# Changing a Minibinder Against Endolysin

The target was endolysin, possibly a single domain of it.

Target sequence: MEVSQKGQQALEVMEGFSAKAYLDVAGVPTIGFGDTSVRARKVKMGDTTTLEAAKAELALDLHDFKSGVEKYLAKAVKGTTQNQFDALVIFAYNVGLTNFASSSVLRNHLAGDFEAAAKSFALWNKITVKGKKVVSKGLVNRRAKEIEIYLHSNYGV

Starting binder sequence: DDAEEFRRRMREADARGDLDAALEAFRERLRKLGDGSAVARRAAGGDSLEVFERFLRRHFPRLHERLFQ

Co-folded model of the target and the binder:
Amino acid sequence: MEVSQKGQQALEVMEGFSAKAYLDVAGVPTIGFGDTSVRARKVKMGDTTTLEAAKAELALDLHDFKSGVEKYLAKAVKGTTQNQFDALVIFAYNVGLTNFASSSVLRNHLAGDFEAAAKSFALWNKITVKGKKVVSKGLVNRRAKEIEIYLHSNYGV
Amino acid sequence: DDAEEFRRRMREADARGDLDAALEAFRERLRKLGDGSAVARRAAGGDSLEVFERFLRRHFPRLHERLFQ
């Protein structure tokens, strides 16, 4: 299964786009949807890209990434729909495959409890600062968009 | 230079899984960059943890996963 065009568009909105190379906090040239290398070449200051070229790079990244999610889904007792797959890949892309694999999101999805799976996305709205979990407004908003895709096929695009 | 010292501190924090050291280095880097950086200006506006999360996701995936425990 591949991430749908709407699924990729939703992720593009979440990630943000730059047509011109800029230096990130670490002084690393960055472009497009957050790329530091394009086609095995490091981004350089002065580089430009188009939205279409950056979309093509993200599509390749998603094609490579989605296999790490898809391998868990064969055990889903009620299968996985396209919108559910898109939401699960977008979620895992943000929290990482290790966190995804151990999550109640995946566990409830595999059990066919789609309402519980949807609620479980919202558990991932905090980050650890000085040993304490702090709610991130950005993550609250991101999880809400993922839930709308997962339950309602509402990509917001 | 300041960018290389920052990268060194981040690599050391990453090797230890030390989120607190990473955040301290990140906040100091933003302070040194000042208003001349769009990233620093956005972080000074109260979005520093979101900027930190995105930075770790891109450059230090092991530390990023630890953000969520």

All structures and binding outcomes here are predictions, with no affinity measurements behind them.

## Step 1: E53D

The predicted effect of E53D was that binding became neither stronger nor weaker. Glu53, in the binder's fourth helix, had hydrogen-bonded to target Asn94. The shorter aspartate kept the charge but only grazed target Asn94 and Leu139, suggesting that the hydrogen bond was worth little. The starting design was retained.

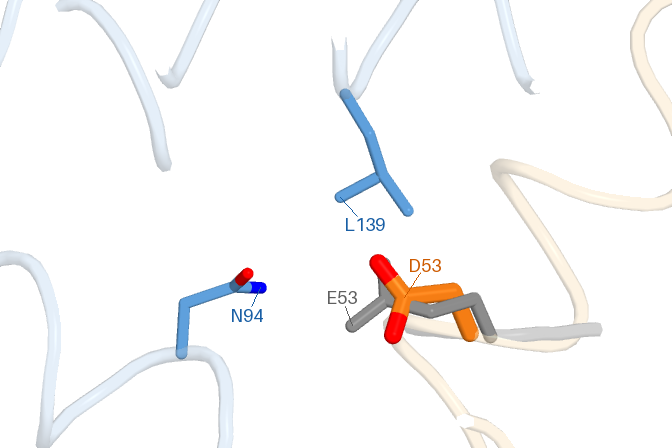
E53D beside target Asn94 and Leu139, with the old side chain gray, the new one orange and target residues blue. Throughout, dashed lines are the polar contacts of just the one model drawn; only those that persist from model to model count as bonds in the text.

## Step 2: R57D

For predicted binding, R57D was very harmful, and it was dropped. Arg57, also in the binder's fourth helix, had formed a salt bridge with target Glu15 and rested against target Asn94. The variant could not be placed reliably on the target, so its contacts were unknown. Repulsion between the new aspartate and Glu15 was a plausible cause.

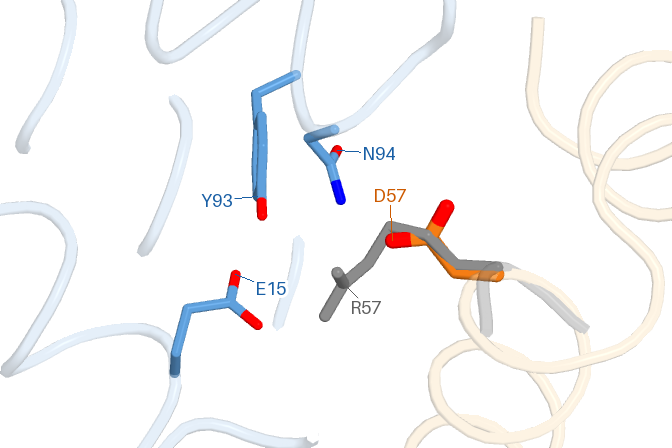
R57D laid onto the earlier design's pose, with target Glu15, Tyr93 and Asn94.

## Step 3: R57H

With R57H, the complex was expected to be about as stable as before. Histidine gave up the salt bridge to target Glu15, but lay against target Tyr93 and hydrogen-bonded to its backbone. Binder Leu30 lost contact with target Val25. Apparently position 57 did not need a positive charge, although it tolerated an acid poorly. Arg57 stayed.

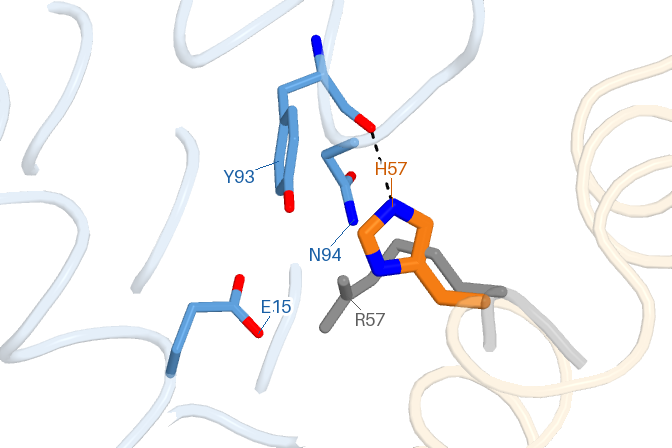
R57H with target Glu15, Tyr93 and Asn94.

## Step 4: E53V

Relative to the best design so far, E53V made the predicted interaction stronger, and it was kept. Valine could not hydrogen-bond to target Asn94 and only brushed that residue and target Ile127. Elsewhere, binder Val39 met target Asp24, and binder Arg42 reached target Ser18 and Tyr22, while binder Leu30 and Arg57 lost contact with target Val25 and Asn94, respectively.

Since aspartate had brought no gain, the benefit may have come from removing an acid, which is costly to strip of water, or from the accompanying shift in contacts.

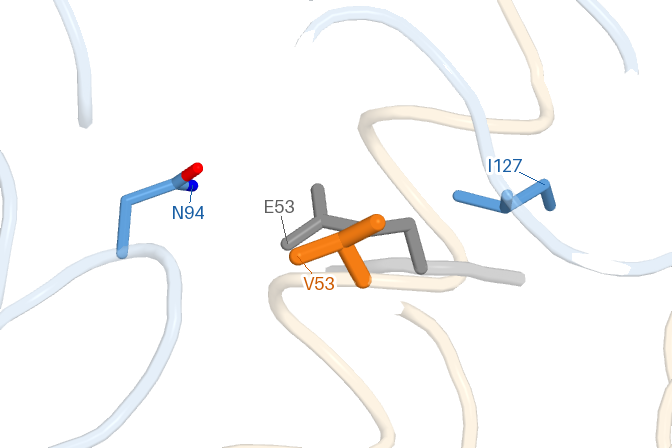
E53V with target Asn94 and Ile127.

## Step 5: H59R

With H59R in place, modelled binding was stronger, and this change was also carried forward. His59, in the binder's fourth helix, had hydrogen-bonded to target Asp24 and touched target Val28. Arginine replaced these contacts with a salt bridge to Asp24, its dependable positive charge probably suiting the carboxylate better. Binder Leu33 also reached target Val25, and binder Arg58 bonded to the backbone of target Phe33, although binder Arg42 lost its bond to target Ser18.

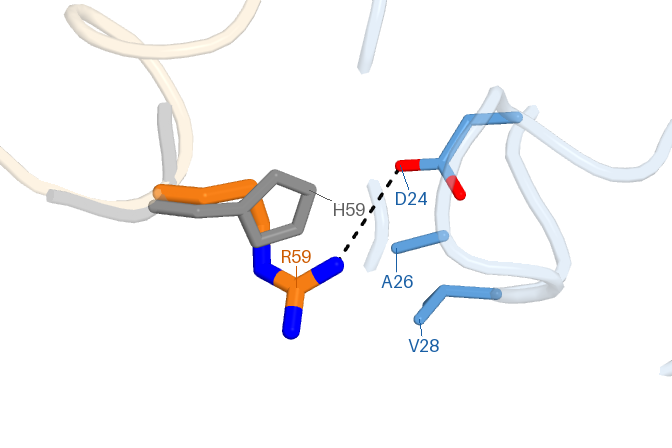
H59R with target Asp24, Ala26 and Val28.

## Step 6: D20A

D20A was predicted to leave binding essentially unchanged and was not adopted at this step. Asp20, in the binder's second helix, had leaned against target Lys130 and hydrogen-bonded to its backbone. Alanine preserved only the close contact, while binder Gln69 gained a hydrogen bond to target Asn99. The aspartate seemed dispensable.

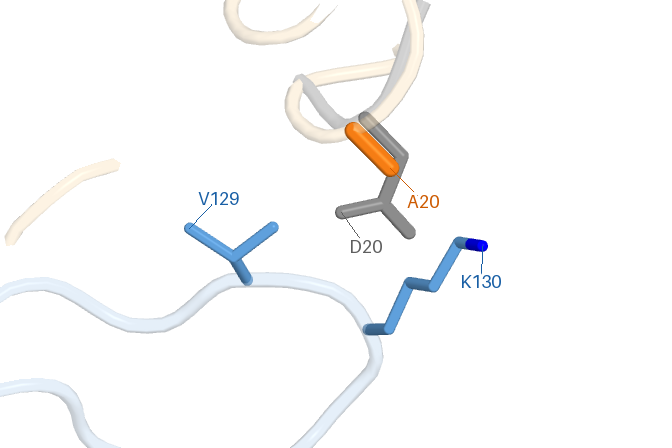
D20A with target Val129 and Lys130.

## Step 7: D20A, A38I, G46E and F55Y

Together, D20A, A38I, G46E and F55Y were beneficial for predicted binding, and all were kept. Binder Ala20 again rested against target Lys130. In the binder's third helix, Ile38 just reached target Tyr22, where alanine had made no lasting contact, while Glu46, like the glycine before it, had no stable partner. In the fourth helix, Tyr55 retained phenylalanine's contact with target Val25 but not with target Ala26, against which binder Arg7 now lay.

These modest differences did not explain the gain. D20A alone had been neutral, and none of the other changes could be credited individually.

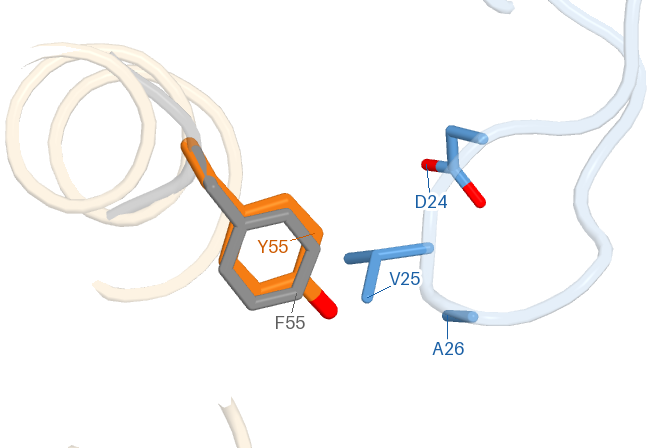
F55Y with target Asp24, Val25 and Ala26.

## Step 8: Y55I

Y55I was expected to make the complex less stable, so Tyr55 was retained. Isoleucine still touched target Val25, but binder Arg7 and Arg54 lost their close contacts with target Ala26 and Glu15, respectively. A new salt bridge from binder Arg57 to Glu15 did not compensate. A broad aromatic ring may have supported this part of the interface better than a short, branched side chain.

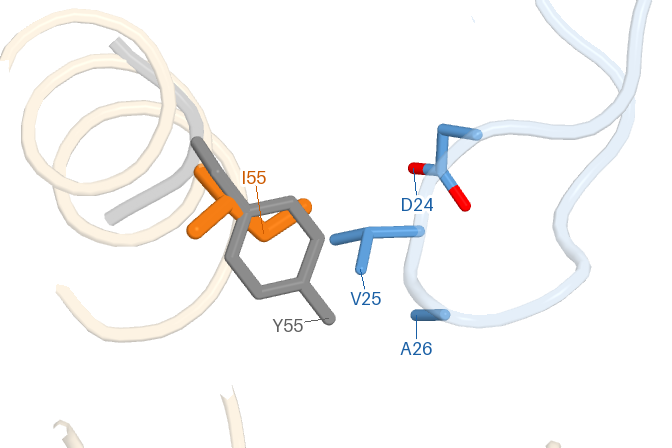
Y55I with target Asp24, Val25 and Ala26.

## Step 9: I38V

Compared with the best design so far, I38V made the computed interaction neither stronger nor weaker. Valine in the binder's third helix sat more closely against target Tyr22 than isoleucine had, yet brought no advantage. Either branched hydrophobic residue appeared adequate beside this ring, and Ile38 stayed.

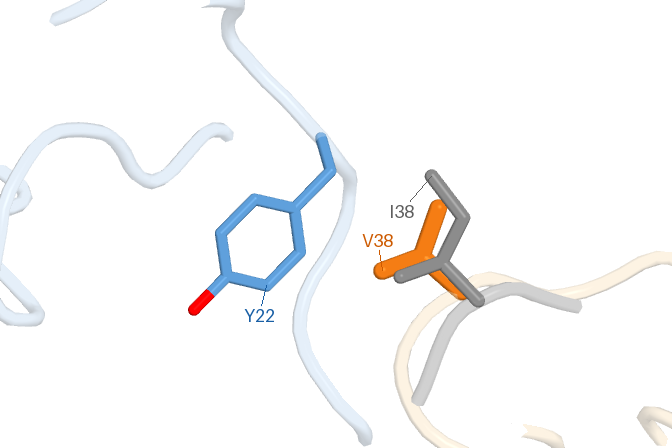
I38V with target Tyr22.

## Step 10: F68W

With F68W in place, predicted binding was about the same. Phe68, in the binder's fifth helix, had nestled against target Val95, Trp124 and Leu139. Tryptophan maintained those contacts and extended to target Asn99. This hydrophobic patch seemed to have room for a larger ring without rewarding it, and Phe68 was kept.

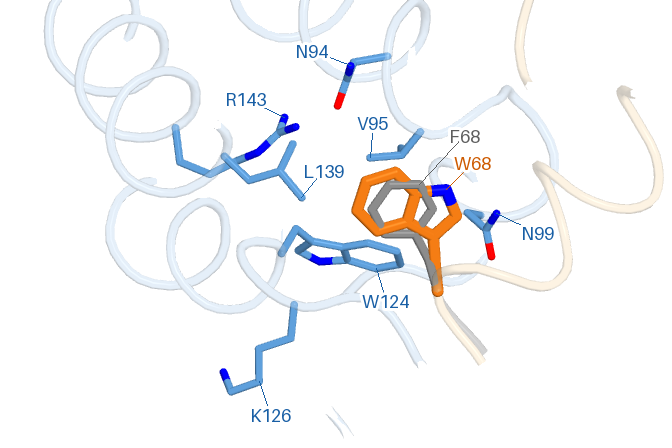
F68W with surrounding target residues, including Val95, Asn99, Trp124 and Leu139.

## Step 11: L19F

The predicted effect of L19F was to weaken binding, and the change was discarded. Leu19, in the binder's second helix, had only skimmed target Thr128, whereas phenylalanine pressed against it. The added contact did not explain the loss, though the rigid ring may have fitted poorly within the binder itself.

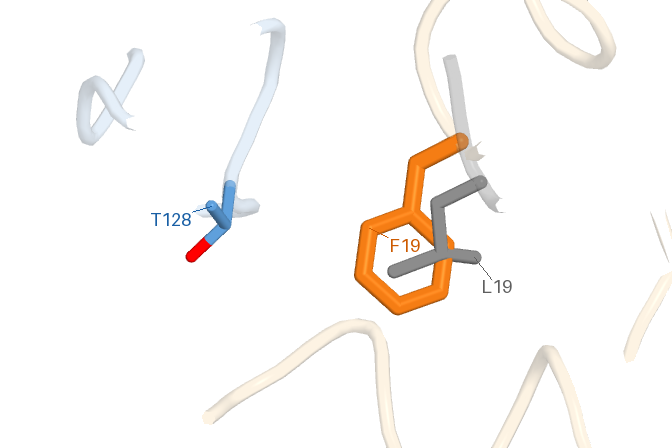
L19F with target Thr128.

## Step 12: R58K

For modelled binding, R58K was inconsequential. Like arginine, lysine in the binder's fourth helix hydrogen-bonded to the backbone of target Phe33 and lay against target Gly34. It added salt bridges to target Asp35 and Asp61, and binder Arg57 also paired with Asp61. Salt bridges must repay the cost of displacing water, which may be why these brought no net gain. Arg58 remained.

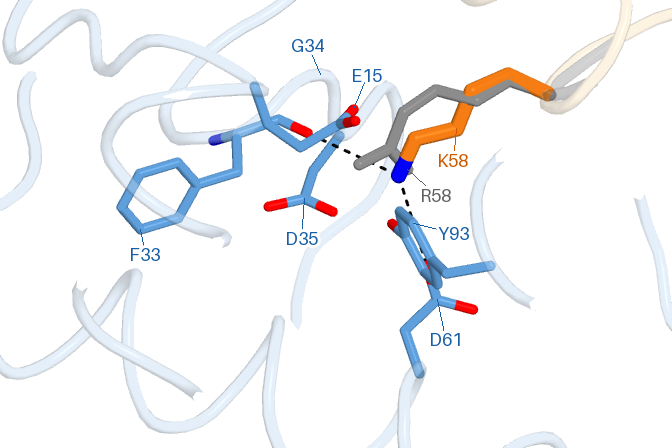
R58K with nearby target residues, including Phe33, Gly34, Asp35 and Asp61.

## Step 13: L67Q

With L67Q, the complex was predicted to be less stable, and the change was rejected. Leu67, in the binder's fifth helix, had rested on target Ile127 while its backbone hydrogen-bonded to that of target Thr128. Glutamine preserved both interactions, and binder Arg57 gained a salt bridge to target Glu15. The loss probably reflected chemistry, since a polar amide is a poorer partner than leucine for the hydrocarbon side chain of Ile127.

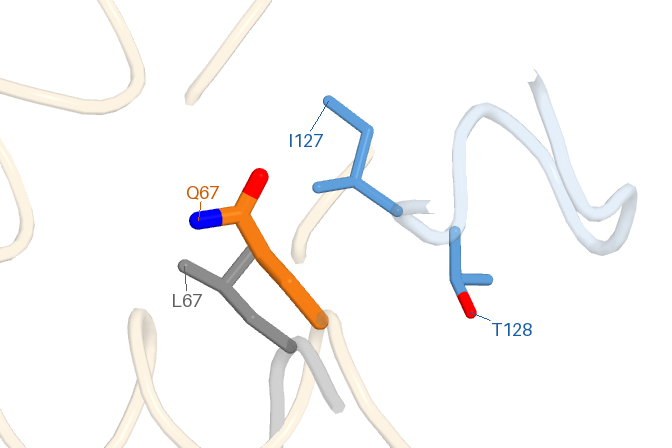
L67Q with target Ile127 and Thr128.

## Step 14: L19F, F52Y, L67Y and F68Y

Relative to the best design so far, L19F, F52Y, L67Y and F68Y together made the predicted interaction much weaker, and none was kept. Binder Phe19 lay against target Ile127 and Thr128, while Tyr52, in the fourth helix, lost phenylalanine's slight contact with Ile127. Binder Tyr67 still met Ile127, but its backbone bond to Thr128 disappeared. Binder Tyr68 hydrogen-bonded to target Asn94 and stayed against Val95 and Trp124, but left Leu139. Binder Ala20 also parted from target Lys130, while binder Arg57 and Arg58 gained polar contacts with target Glu15.

Adding hydroxyl groups around hydrophobic surfaces may have been costly. However, L19F had been unfavorable alone, and the remaining loss could not be assigned to any particular tyrosine.

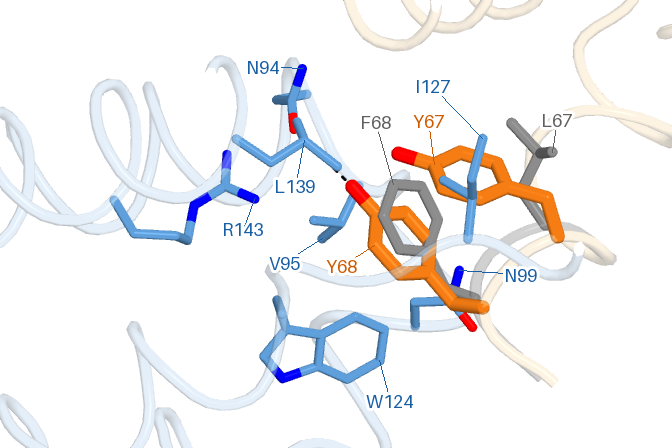
F68Y and L67Y with nearby target residues, including Asn94, Val95, Trp124, Ile127 and Leu139.

## Step 15: E50A

With E50A in place, computed binding was stronger, and the change was carried forward. Glu50, in the binder's fourth helix, had touched target Gly138 and formed a salt bridge with target Arg142. Alanine kept only the Gly138 contact, while binder Arg42 gained a hydrogen bond to the backbone of target Phe17. A small, helix-favoring residue may have fitted against the glycine well enough to outweigh the lost charge pair.

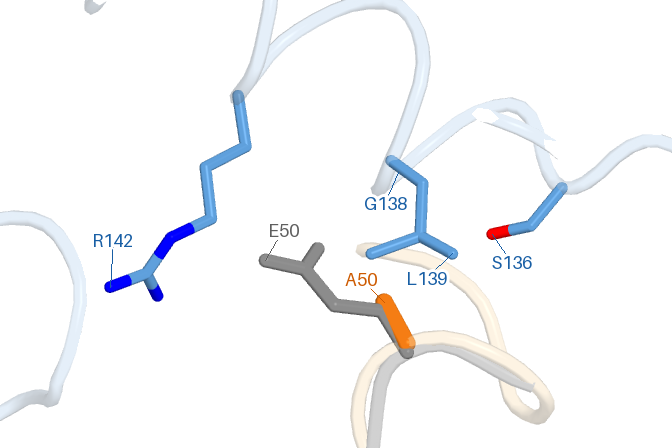
E50A with target Ser136, Gly138, Leu139 and Arg142.

## Step 16: D47Q

The expected effect of D47Q was to weaken binding greatly, so Asp47 stayed. From the loop before the binder's fourth helix, aspartate had hydrogen-bonded to target Ser136 and the backbone of target Gly138. Glutamine lost both bonds and only grazed target Lys137 and Gly138. Binder Leu49 and Ala50 also lost contact with Ser136 and Gly138, respectively, and gains at target Tyr22, Ala26 and Glu15 did not compensate.

A short carboxylate is well suited to accepting hydrogen bonds at the start of a helix, where these target residues lay. It probably anchored its binder neighbors too.

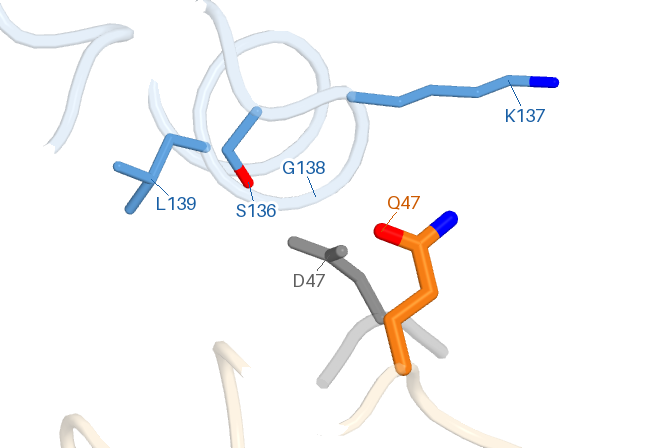
D47Q with target Ser136, Lys137, Gly138 and Leu139.

## Step 17: L67N

For predicted binding, L67N was harmful, and leucine was retained. Binder Asn67 kept the contact with target Ile127 and the backbone bond to target Thr128, and binder Phe52 moved closer to Ile127. As with glutamine, the contacts survived but the design fared worse, reinforcing the inference that this position needed a hydrophobic side chain.

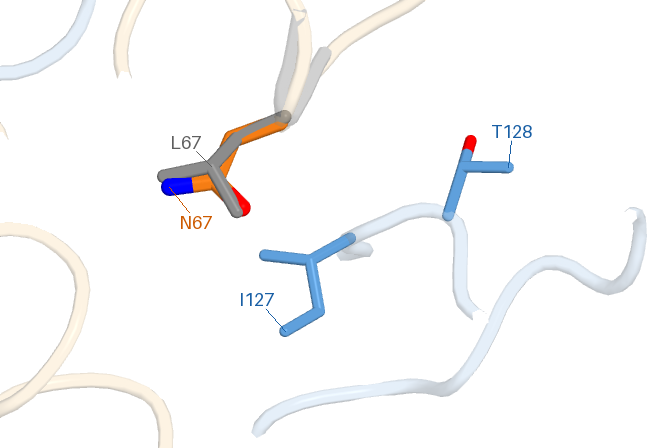
L67N with target Ile127 and Thr128.

## Step 18: Y55I

Made this time in the design carrying E50A, Y55I was expected to leave the complex much less stable, and it was again rejected. Isoleucine lost tyrosine's contact with target Val25 and only brushed target Asp24. Binder Arg42 lost its bond to the backbone of target Phe17, and even separating the like charges of binder Arg54 and target Arg142 did not offset the damage. Both attempts suggested that isoleucine could not stand in for the ring.

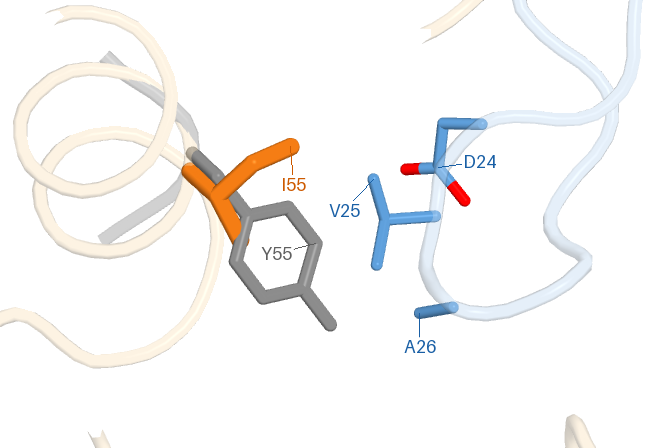
Y55I in the design carrying E50A, with target Asp24, Val25 and Ala26.

## What the target wants from a binder

The best design overall came from step 15 and carried D20A, A38I, G46E, E50A, E53V, F55Y and H59R. Its predicted binding was far better than the starting design's, and its interface was modelled with confidence.

Final binder sequence: DDAEEFRRRMREADARGDLAAALEAFRERLRKLGDGSIVARRAAGEDSLAVFVRYLRRRFPRLHERLFQ

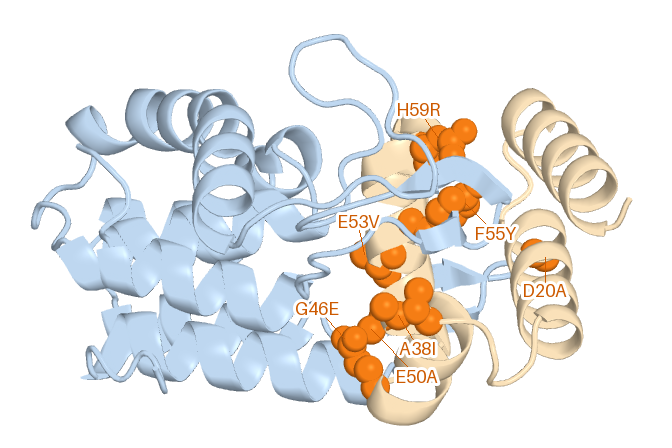
The final complex, with the target pale blue, the binder pale orange and side chains that differ from the start as orange spheres.

The predictions favored a few well-placed polar anchors on the binder: Asp47 against target Ser136 and Gly138, and Arg59 against target Asp24. Binder position 57 accepted arginine or histidine near target Glu15 and Tyr93, and position 58 accepted arginine or lysine beside the backbone of target Phe33.

They also favored covering the target's hydrophobic surfaces. Binder Tyr55 lay against target Val25, which binder Phe6, Phe26 and Leu33 also surrounded, though those residues were never varied. Leucine at binder position 67 suited target Ile127, and phenylalanine or tryptophan at 68 suited target Val95, Trp124 and Leu139. Isoleucine or valine served at 38, while small nonpolar residues did better than glutamate at 50 and 53.

The binder changes that the predictions disfavored were aspartate at 57, glutamine at 47, isoleucine at 55, amides at 67 and phenylalanine at 19, alone or with tyrosines at 52, 67 and 68. Extra contacts and salt bridges were not reliably rewarded, and matching each side chain's size and polarity to its surroundings appeared to matter more.